# Substitutions in an antibody Fv against an ABM domain-containing protein

The binder covers a surface where a helical stretch of the target runs beside several strands and a glycine-rich loop. Hydrophobic side chains form a patch between helix and strands, with charged residues around it. The target is an ABM domain-containing protein from Pseudomonadota, and the binder is an antibody Fv. All structures and binding outcomes here are computed, not measured.

Target sequence: MTAMNVVHMRVKPGKEDDYVRLHQEMDIRSMPGGRNFWLIRSGERSFVVVGEWDSLEAMANARPAMVANLDKLRPLLEDLGGGRGLTEPWSGEVSLHVKP

Starting design: VH: QVQLVESGGGLIQPGGSLRLSCAVSGFLFRIVDMTWVRQAPGKGLEWVSVISWNGDTYYADSVVGRFTISRDNSKNTLYLQMNSLRAEDTAVYYCASEKFNFYSPYQLAYWGQGTLVTVSS VL: DIQMTQSPSTLSASVGDRVTITCRASQSIRHKLAWYQQKPGKAPKLLIYDAEFAQSGVPSRFSGSGSGTEFTLTISSLQPDDFATYYCQQLINYDKHTFGQGTKVDIK

Co-folded model of the target and the binder:
Amino acid sequence: MTAMNVVHMRVKPGKEDDYVRLHQEMDIRSMPGGRNFWLIRSGERSFVVVGEWDSLEAMANARPAMVANLDKLRPLLEDLGGGRGLTEPWSGEVSLHVKP
Amino acid sequence: QVQLVESGGGLIQPGGSLRLSCAVSGFLFRIVDMTWVRQAPGKGLEWVSVISWNGDTYYADSVVGRFTISRDNSKNTLYLQMNSLRAEDTAVYYCASEKFNFYSPYQLAYWGQGTLVTVSS
Amino acid sequence: DIQMTQSPSTLSASVGDRVTITCRASQSIRHKLAWYQQKPGKAPKLLIYDAEFAQSGVPSRFSGSGSGTEFTLTISSLQPDDFATYYCQQLINYDKHTFGQGTKVDIK
């Protein structure tokens, strides 16, 4: 069953282009069970990463690589506050997919 | 409303066996690593064992070969089979879990209240 | 295995004091460190994760810092509710997530 992860991040002032560039350099297409990946710019310094996976298990298997990627991004990110740290995530199985 | 509830503790003689259970609710158990931590009376916390979401198991040197961690994803339950128990295994046993974050490393965000194991001759 | 050494093992302090607890790793753990608070008869409570980020609901007087092998937990102005035992834990690898021996903070 298709799984998705959605992760909000806030970038330090002046680091937005570096943040996008680092994502362009990441080879997330090589991760087993990965389908589509999007980087959404939801505000001046606000970004949302969206990943689509073959299954929850495929997503969970990719986590060590994502943790390593965050270590590369860490210098560019600011604390979201309220106990969220650098990333605010939602993950789960797709319950409804409406196709045009 | 995450809950972790340990059970199965009690008094046992040296060389005996016990099986601890941890019932889990409030999050997606099958993709989360699960941990046992123990605390001997008046002592500090000791990491005991972890089982990954995919079933790989790891143990502290003090328990390897005697303890077996396992999980049943259909019942949202973590287990610890403890064999060849010794007096030094006397402790409160906690199950603990991370809050799943696709980017975050493992931290023990959720804890049960613990179950007491007493190994006494 | 990575050894975690806390300092001091015990300390006495008064309400309002600034309290600093240190944790040293036997090798680099980068930023993969958590701090826990434990009161007698209770389960540990996560305070700080990734060395520096406060868990939700943790008072702002608690802060963490450090990377590599040296880490600190600071309580900027000690409150009555803060008399407890504090533990660090390293989480650099897949396993052997060792704790420090603990620091007991007592009323002076």
């Amino acid at each position: 069953m298709t799984a998705m992860n959605v992760v909000h991040m806030r970038v330090k002032p002046g680091k937005e282009d570096d943040y996008v560039r680092l994502h362009q350099e990441m080879d997330i297409r090589s991760m087993p069970g990965g389908r589509n990946f999007w980087l959404i710019r939801s505000g001046e310094r606000s970004f949302v990463v969206v990943g689509e996976w073959d299954s929850l298990e495929a997503m969970a298997n990719a986590r060590p690589a994502m943790v390593a990627n965050l270590d590369k991004l860490r210098p560019l990110l600011e604390d979201l506050g309220g106990g969220r740290g650098l990333t605010e995530p939602w993950s789960g199985e797709v319950s409804l997919h409406v196709k045009p | 409303q995450v809950q972790l509830v340990e059970s199965g503790g009690g008094l046992i003689q040296p060389g005996g066996s016990l099986r601890l259970s941890c019932a889990v609710s409030g999050f997606l158990f099958r993709i989360v690593d699960m941990t046992w931590v123990r605390q001997a009376p008046g002592k500090g916390l000791e990491w005991v064992s972890v089982i990954s979401w995919n079933g790989d198991t790891y143990y502290a040197d003090s328990v390897v070969g005697r303890f077996t961690i396992s999980r049943d994803n259909s019942k949202n339950t973590l287990y610890l089979q403890m064999n060849s128990l010794r007096a030094e295994d006397t402790a409160v046993y906690y199950c603990a879990s991370e809050k799943f974050n696709f980017y975050s490393p493992y931290q023990l965000a959720y804890w049960g209240q613990g179950t007491l194991v007493t190994v006494s001759s | 295995d990575i050894q975690m050494t806390q300092s001091p093992s015990t300390l006495s302090a008064s309400v309002g004091d600034r309290v600093t607890i240190t944790c040293r790793a036997s090798q680099s753990i980068r930023h993969k460190l958590a701090w826990y608070q434990q009161k007698p008869g209770k389960a540990p409570k996560l305070l700080i994760y990734d060395a520096e980020f406060a868990q939700s609901g943790v008072p702002s007087r608690f802060s963490g810092s450090g990377s590599g092998t040296e880490f600190t937990l600071t309580i900027s102005s000690l409150q009555p509710d803060d008399f407890a035992t504090y533990y660090c834990q390293q989480l650099i690898n897949y396993d052997k997530h060792t704790f420090g021996q603990g620091t007991k903070v007592d009323i002076k």

H: and L: mark the binder's heavy and light chains, and residues without a prefix belong to the target. Numbering is sequential along each chain and follows no antibody scheme.

At the start, H:Phe102 and H:Tyr103 of CDR-H3 cover the hydrophobic patch around Met66, while their neighbors engage Arg63. CDR-H1 and CDR-H2 meet the helix from Leu56 to Asn61. The light chain pairs charges with Asp71 and Arg74 and lies along the loop. This is the first working design.

## Trial 1: H:Trp53 to Ser and L:Arg30 to Asn

Predicted affinity falls with H:Trp53 to Ser in CDR-H2 and L:Arg30 to Asn in CDR-L1. The tryptophan lies against Glu57, Ala60 and Asn61, whereas serine only grazes Ala60. Neutral asparagine gives up the salt bridge to Asp71. Either loss could explain the result, and the starting design stays.

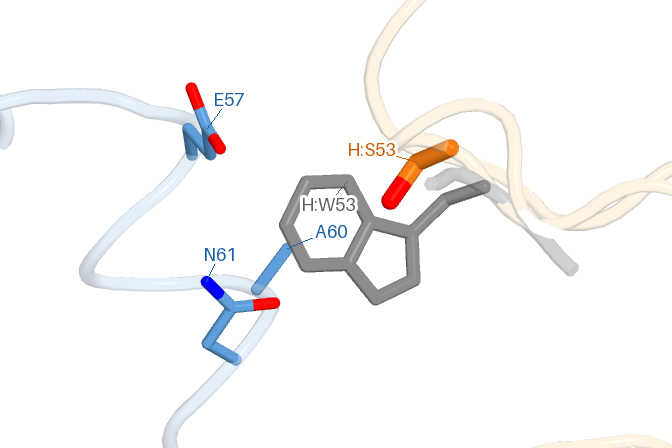
H:Trp53 to Ser beside Glu57, Ala60 and Asn61, with the old side chain gray, the new one orange and target residues blue. Dashes in these pictures mark polar contacts in a single prediction; only those that persist from model to model count as bonds in the text.

## Trial 2: H:Tyr103 to Val and L:Asp50 to Asn

Together, H:Tyr103 to Val and the CDR-L2 substitution L:Asp50 to Asn come out behind in the prediction. Valine still meets Leu70 and Thr87 but does not reach Val7, Met9 or Met66. Asparagine removes the charge that pairs with Arg74. The costs of lost packing and lost charge cannot be separated here.

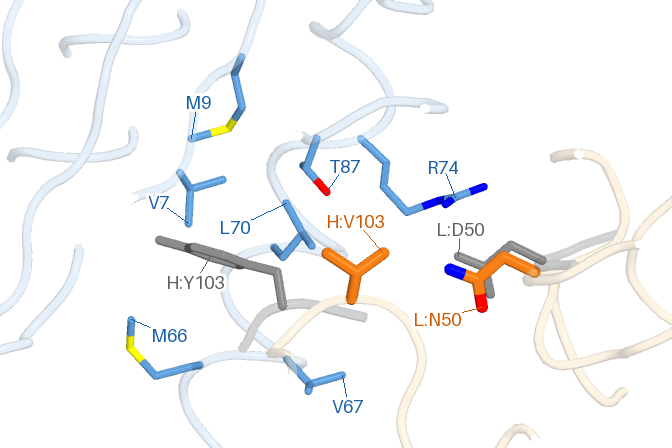
H:Tyr103 to Val and L:Asp50 to Asn, with Val7, Met9, Met66, Leu70 and Arg74.

## Trial 3: H:Leu28 to Thr

Predicted binding is improved by H:Leu28 to Thr in CDR-H1. Leucine rests against Leu56, which the smaller, more polar threonine hardly reaches. Elsewhere, Thr87 trades its hydrogen bond with H:Asn101 for a backbone hydrogen bond with H:Tyr103. These contacts do not clearly explain the gain. H:Thr28 enters the working design.

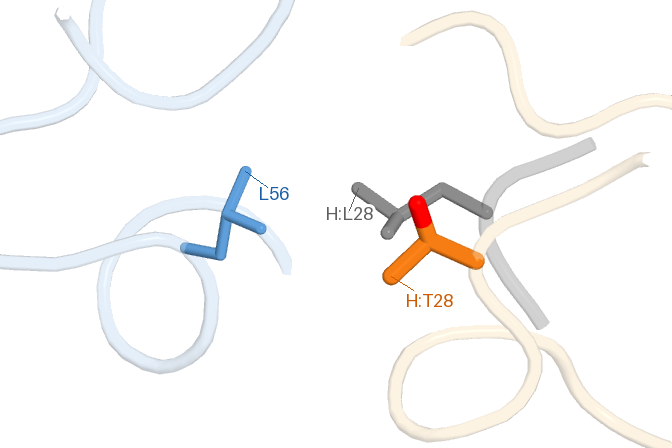
H:Leu28 to Thr beside Leu56.

## Trial 4: H:Phe102 to Ile

H:Phe102 to Ile is predicted to diminish binding. Isoleucine keeps the ring's contacts with the target's Trp53, Met59 and Met66 but loses Asn5, Ala62 and Arg63. The backbone hydrogen bond between H:Ser104 and Arg63 also goes. In this version of CDR-H3, the smaller side chain seems to fill the site less well.

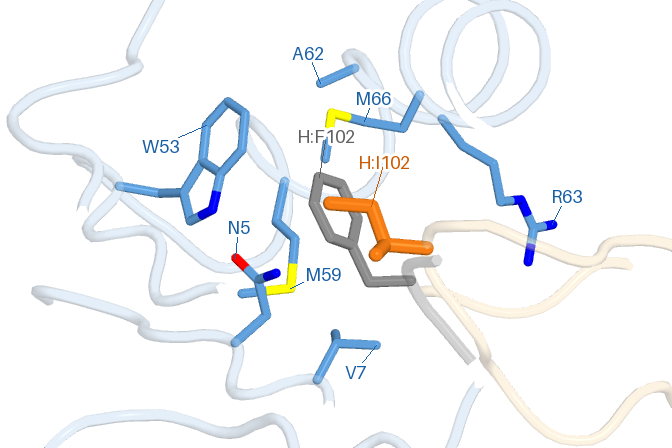
H:Phe102 to Ile among the target's Asn5, Trp53, Met59, Ala62, Arg63 and Met66.

## Trial 5: L:Tyr49 to Lys

The framework substitution L:Tyr49 to Lys is inferior by the score. Tyrosine hydrogen-bonds to the loop backbone at Gly83, Arg84 and Gly85, while lysine retains only Gly83. A rigid ring may position a polar group against this loop better than a flexible chain does.

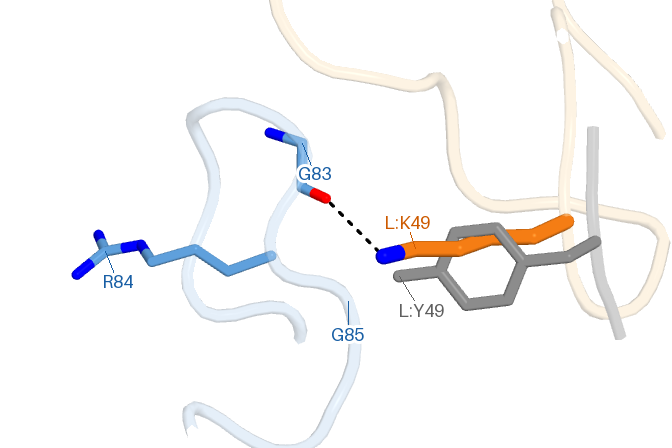
L:Tyr49 to Lys beside Gly83, Arg84 and Gly85.

## Trial 6: H:Ser104 to Glu, L:Lys32 to Tyr and L:Glu52 to Lys

With these substitutions in CDR-H3, CDR-L1 and CDR-L2, predicted binding is reduced. H:Glu104 keeps the backbone bond to Arg63 and adds contact with Leu70, a hydrogen bond to Thr87 and a salt bridge to Arg74. However, the salt bridges from L:Lys32 to Asp71 and from L:Glu52 to Arg74 disappear. Those losses may outweigh what the new glutamate brings.

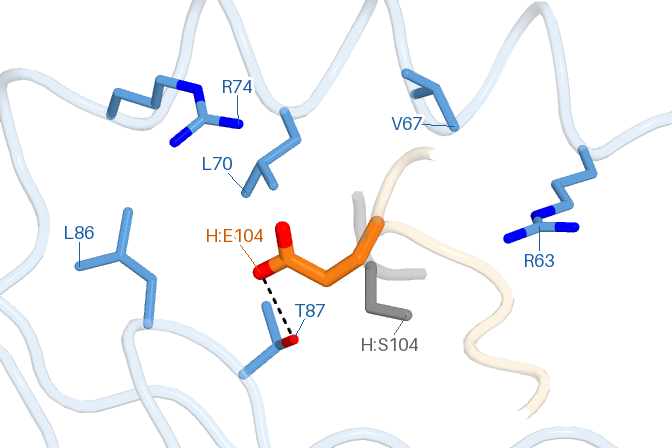
H:Ser104 to Glu with Arg63, Leu70, Arg74 and Thr87.

## Trial 7: H:Ile31 to Met

Predicted affinity falls sharply with H:Ile31 to Met in CDR-H1. Isoleucine sits against Leu56 and Ala60, but the methionine variant cannot be placed reliably on the target. A compact, branched side chain may suit this helix face, although there are no dependable new contacts to explain so large a drop.

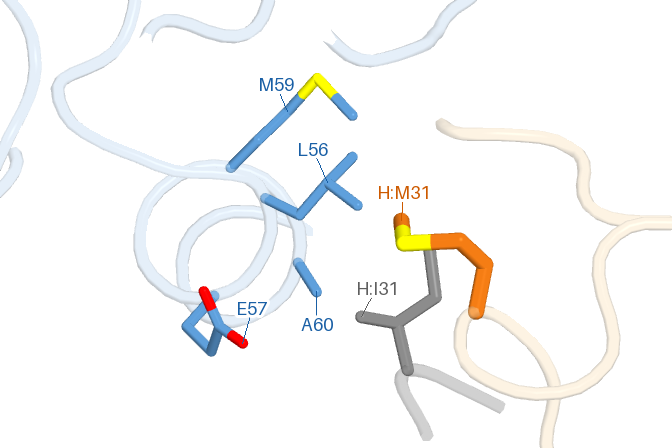
H:Ile31 to Met with Leu56, Glu57, Met59 and Ala60.

## Trial 8: H:Ile31 to Trp, H:Phe102 to Gln and H:Tyr103 to Met

This combination comes out behind the working design in the prediction. H:Trp31 still covers Leu56 and Ala60 and adds Glu57, but neighboring H:Arg30 loses its salt bridges to Glu57 and Glu93. Polar H:Gln102 replaces the ring's packing with only a backbone bond to Arg63. H:Met103 retains Met66 and Leu70 but misses Val7 and Met9. Poorer coverage of the hydrophobic patch probably contributes.

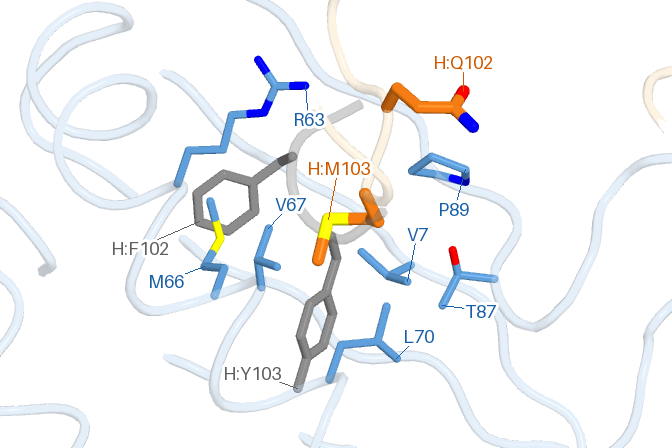
H:Tyr103 to Met and H:Phe102 to Gln, with Val7, Arg63, Met66 and Leu70.

## Trial 9: H:Ser104 to Leu and L:Ser56 to Gly

Pairing H:Ser104 to Leu with L:Ser56 to Gly in CDR-L2 is predicted to diminish binding. Leucine keeps the backbone bond to Arg63 without gaining any packing. L:Ser56 only brushes Gly82 and Gly83, and glycine still brushes Gly83. H:Tyr103 exchanges its backbone bond to Thr87 for packing, but such small shifts leave the outcome largely unexplained.

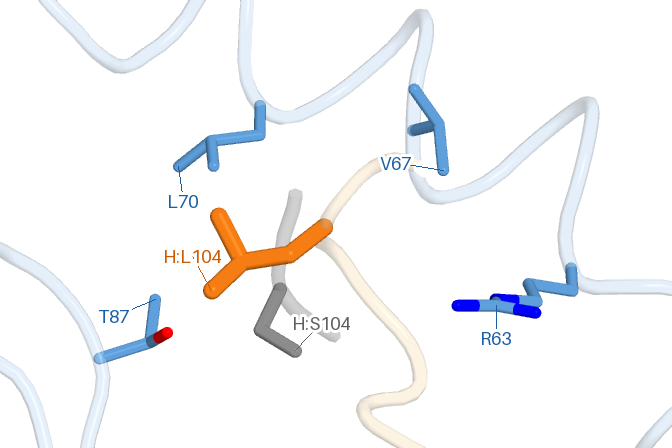
H:Ser104 to Leu with Arg63, Val67, Leu70 and Thr87.

## Trial 10: H:Trp53 to His

By the score, H:Trp53 to His is inferior. Histidine touches Ala60 and hydrogen-bonds to Asn61 but leaves Glu57 uncovered by the ring. In CDR-H3, both H:Phe102 and H:Ser104 lose their hold on Arg63. The cost may lie in the smaller, more polar ring or in these distant shifts.

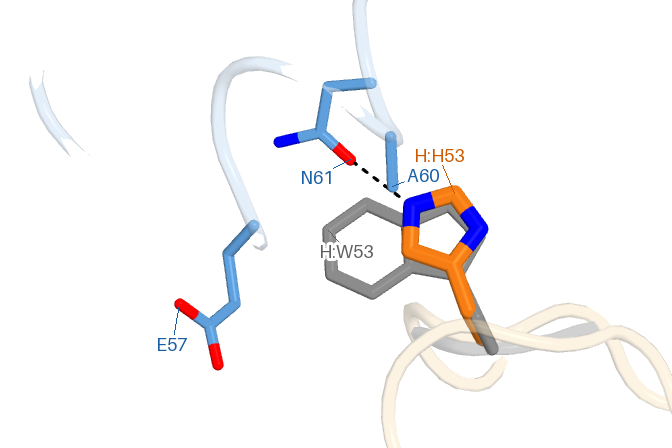
H:Trp53 to His beside Glu57, Ala60 and Asn61.

## Trial 11: H:Glu98 to Asp, H:Phe102 to Ile and H:Pro105 to Tyr

Predicted affinity rises with these CDR-H3 substitutions. H:Asp98 preserves the salt bridge to Arg63. H:Tyr105 keeps proline's backbone bond to Arg63, extends across Val67 and Leu70, and hydrogen-bonds to Asp71 and Arg74. Meanwhile, L:Tyr49 loses its bonds to the target loop.

Unlike in trial 4, H:Ile102 makes all of phenylalanine's contacts, which suggests that its fit depends on the surrounding loop. No single substitution can take the credit here, and all three join the working design.

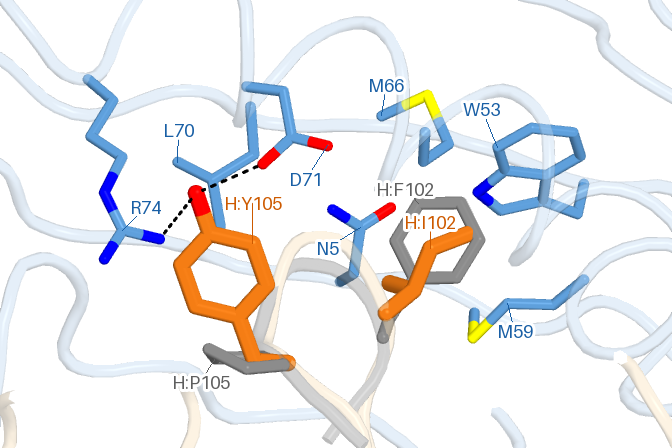
H:Phe102 to Ile and H:Pro105 to Tyr, with the target's Trp53, Met59, Met66, Leu70, Asp71 and Arg74.

## Trial 12: H:Asp98 to Glu

The reversal H:Asp98 to Glu reduces predicted binding. Both acids pair with Arg63, but with the longer one H:Ile102 loses Ala62 and Arg63, and H:Asn101 switches its hydrogen bond from Ser91 to Thr87. This isolates a preference for aspartate in the current loop, perhaps because it holds the salt bridge at a better spacing. H:Asp98 stays.

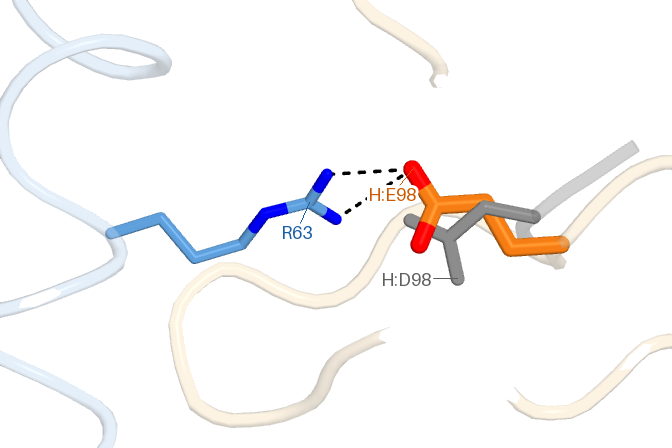
H:Asp98 to Glu beside Arg63.

## Trial 13: H:Asp98 to Glu, H:Lys99 to Gln and H:Tyr105 to Phe

This set comes out far behind in the prediction. H:Glu98 maintains the salt bridge, while H:Gln99 loses lysine's faint contact with Arg63. Lacking a hydroxyl, H:Phe105 makes no hydrogen bonds to Asp71 or Arg74 and lies against Arg63, Pro64 and Val67. H:Asn101 also loses its bonds to Arg63 and Ser91. Glutamate alone costs less in trial 12, so one or both of the other substitutions probably deepen the drop.

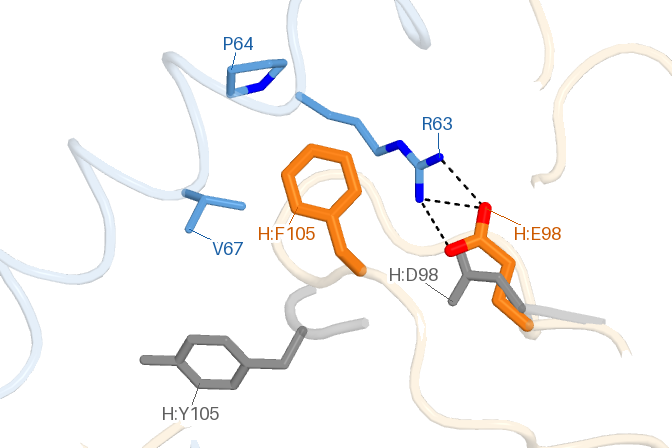
H:Tyr105 to Phe and H:Asp98 to Glu near Arg63, Pro64 and Val67, with the old binder laid onto the new pose.

## Trial 14: H:Gln107 to Gly and H:Leu108 to Phe

H:Gln107 to Gly and H:Leu108 to Phe are together predicted to boost binding. Neither CDR-H3 position makes lasting contact with the target, before or after, so the effect may come through loop shape. H:Lys99 gains a backbone bond to Arg63, and H:Asn101 switches from Ser91 to Thr87. H:Ile102 loses Ala62 and Arg63, and H:Tyr105 now rests on Arg63 and Val67. The working design takes both substitutions.

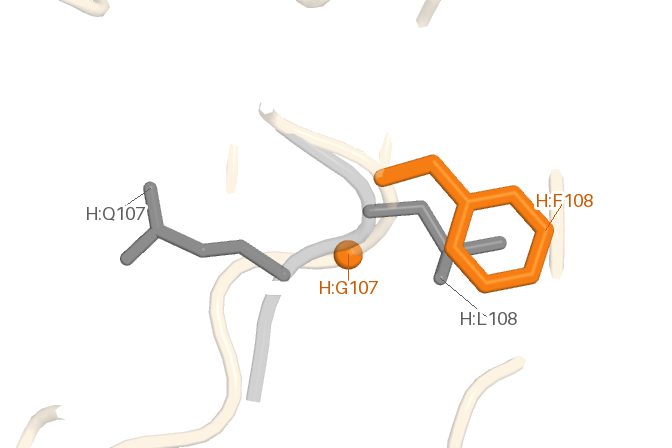
H:Gln107 to Gly and H:Leu108 to Phe, with no target residue near enough to be drawn.

## Trial 15: H:Ile102 to Leu and H:Tyr105 to Glu

Predicted binding is reduced by H:Ile102 to Leu with H:Tyr105 to Glu. Leucine keeps isoleucine's partners and adds Arg63. Glutamate retains Val67 but not the ring's contact with Arg63, and H:Lys99 loses its backbone bond there. The missing ring is a plausible cause, though it is not tested alone.

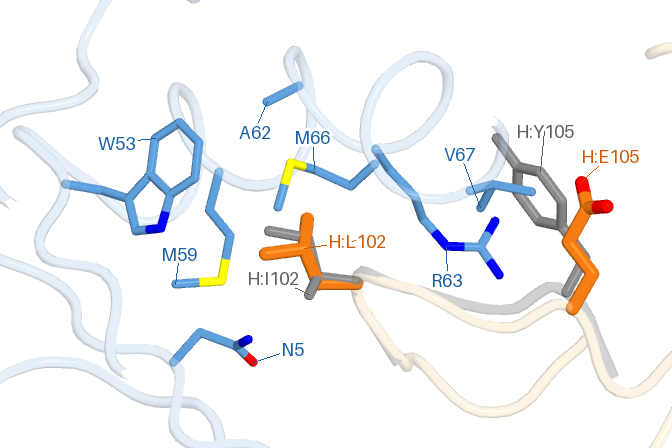
H:Ile102 to Leu and H:Tyr105 to Glu, with the target's Trp53, Met59, Arg63, Met66 and Val67.

## Trial 16: H:Tyr103 to Ile, H:Ser104 to Gly and L:Asp50 to Gly

These substitutions are far inferior by the score. H:Ile103 retains Val7, Met66 and Leu70 but loses Met9. H:Gly104 keeps the backbone bond to Arg63, while L:Gly50 holds Arg74 by a backbone bond with no salt bridge. Contacts from H:Lys99 and H:Tyr105 to Arg63 also vanish. Reduced packing, lost charge and the flexibility of glycine may all contribute.

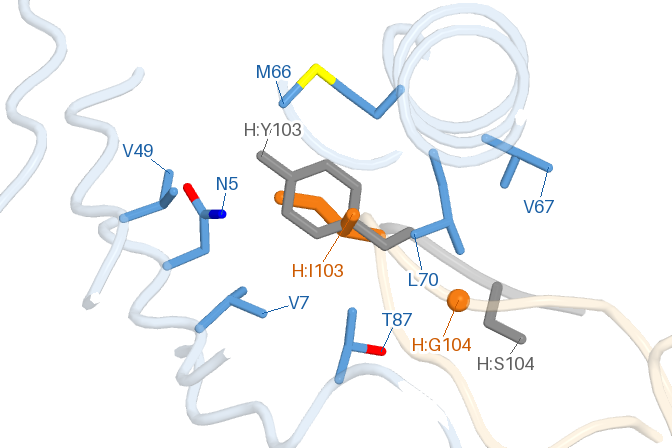
H:Tyr103 to Ile and H:Ser104 to Gly, with Val7, Met66, Val67, Leu70 and Thr87.

## Trial 17: H:Trp53 to Phe, L:Glu52 to Ile and L:Gln55 to Lys

Predicted binding is essentially unchanged by this set. H:Phe53 keeps Ala60 and Asn61 while losing Glu57. In CDR-L2, L:Glu52 by now only grazes Arg74, so isoleucine has little to give up, and L:Lys55 brushes Gly83 as glutamine does. L:Tyr49 regains a bond to Gly83. Phenylalanine appears tolerable in this combination, but the working design stays as it is.

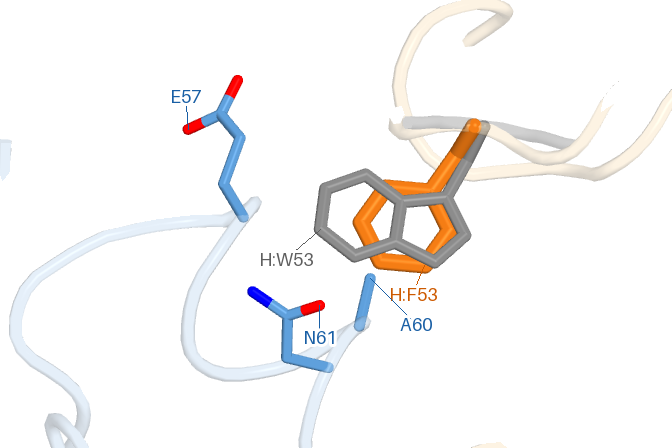
H:Trp53 to Phe beside Glu57, Ala60 and Asn61.

## The final design

The best design is the one from trial 14. It carries H:Leu28 to Thr, H:Glu98 to Asp, H:Phe102 to Ile, H:Pro105 to Tyr, H:Gln107 to Gly and H:Leu108 to Phe, with the light chain unaltered. It comes out far ahead of the start in the prediction, and its interface is modelled with confidence.

Final sequence: VH: QVQLVESGGGLIQPGGSLRLSCAVSGFTFRIVDMTWVRQAPGKGLEWVSVISWNGDTYYADSVVGRFTISRDNSKNTLYLQMNSLRAEDTAVYYCASDKFNIYSYYGFAYWGQGTLVTVSS VL: DIQMTQSPSTLSASVGDRVTITCRASQSIRHKLAWYQQKPGKAPKLLIYDAEFAQSGVPSRFSGSGSGTEFTLTISSLQPDDFATYYCQQLINYDKHTFGQGTKVDIK

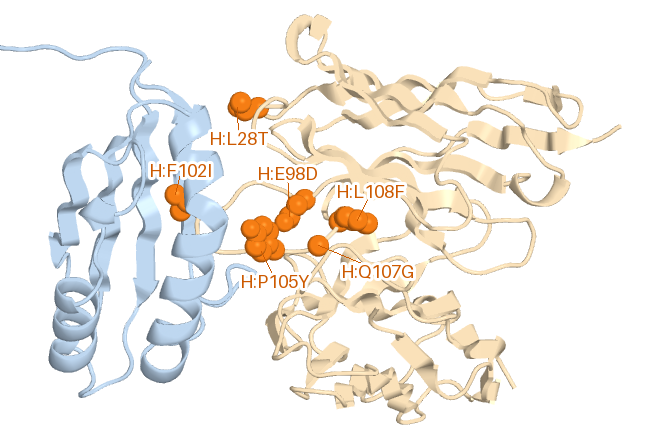
The whole final complex, with the target pale blue, the binder pale orange and side chains that differ from the start as orange spheres.

## What this target wants from a binder

The predictions favor a CDR-H3 that fills the hydrophobic patch and surrounds Arg63. H:Tyr103 reaches Val7 and Met9, while H:102 suits a hydrophobic side chain, with isoleucine fitting well only alongside other loop changes. Arg63 is met by the short acid H:Asp98, the rings of H:Phe100 and H:Tyr105, and backbone hydrogen bonds. H:Gly107 and H:Phe108 are favored as a pair despite lying off the interface.

Along the helix from Leu56 to Asn61, the predictions favor H:Thr28, branched H:Ile31 and a largely nonpolar aromatic ring at H:53. The best-scoring design also matches the surrounding charges: H:Arg30 with Glu57 and Glu93, L:Arg30 and L:Lys32 with Asp71, and L:Asp50 with Arg74. L:Tyr49 and L:Phe53 cover the glycine-rich loop.

Single substitutions argue against methionine at H:31, histidine at H:53, lysine at L:49 and, in the remodelled loop, glutamate at H:98. The predictions also disfavor shrinking H:Tyr103, making H:102 polar, replacing H:Tyr105, or removing the charges at L:30, L:32 and L:50, though that evidence comes only from combined substitutions.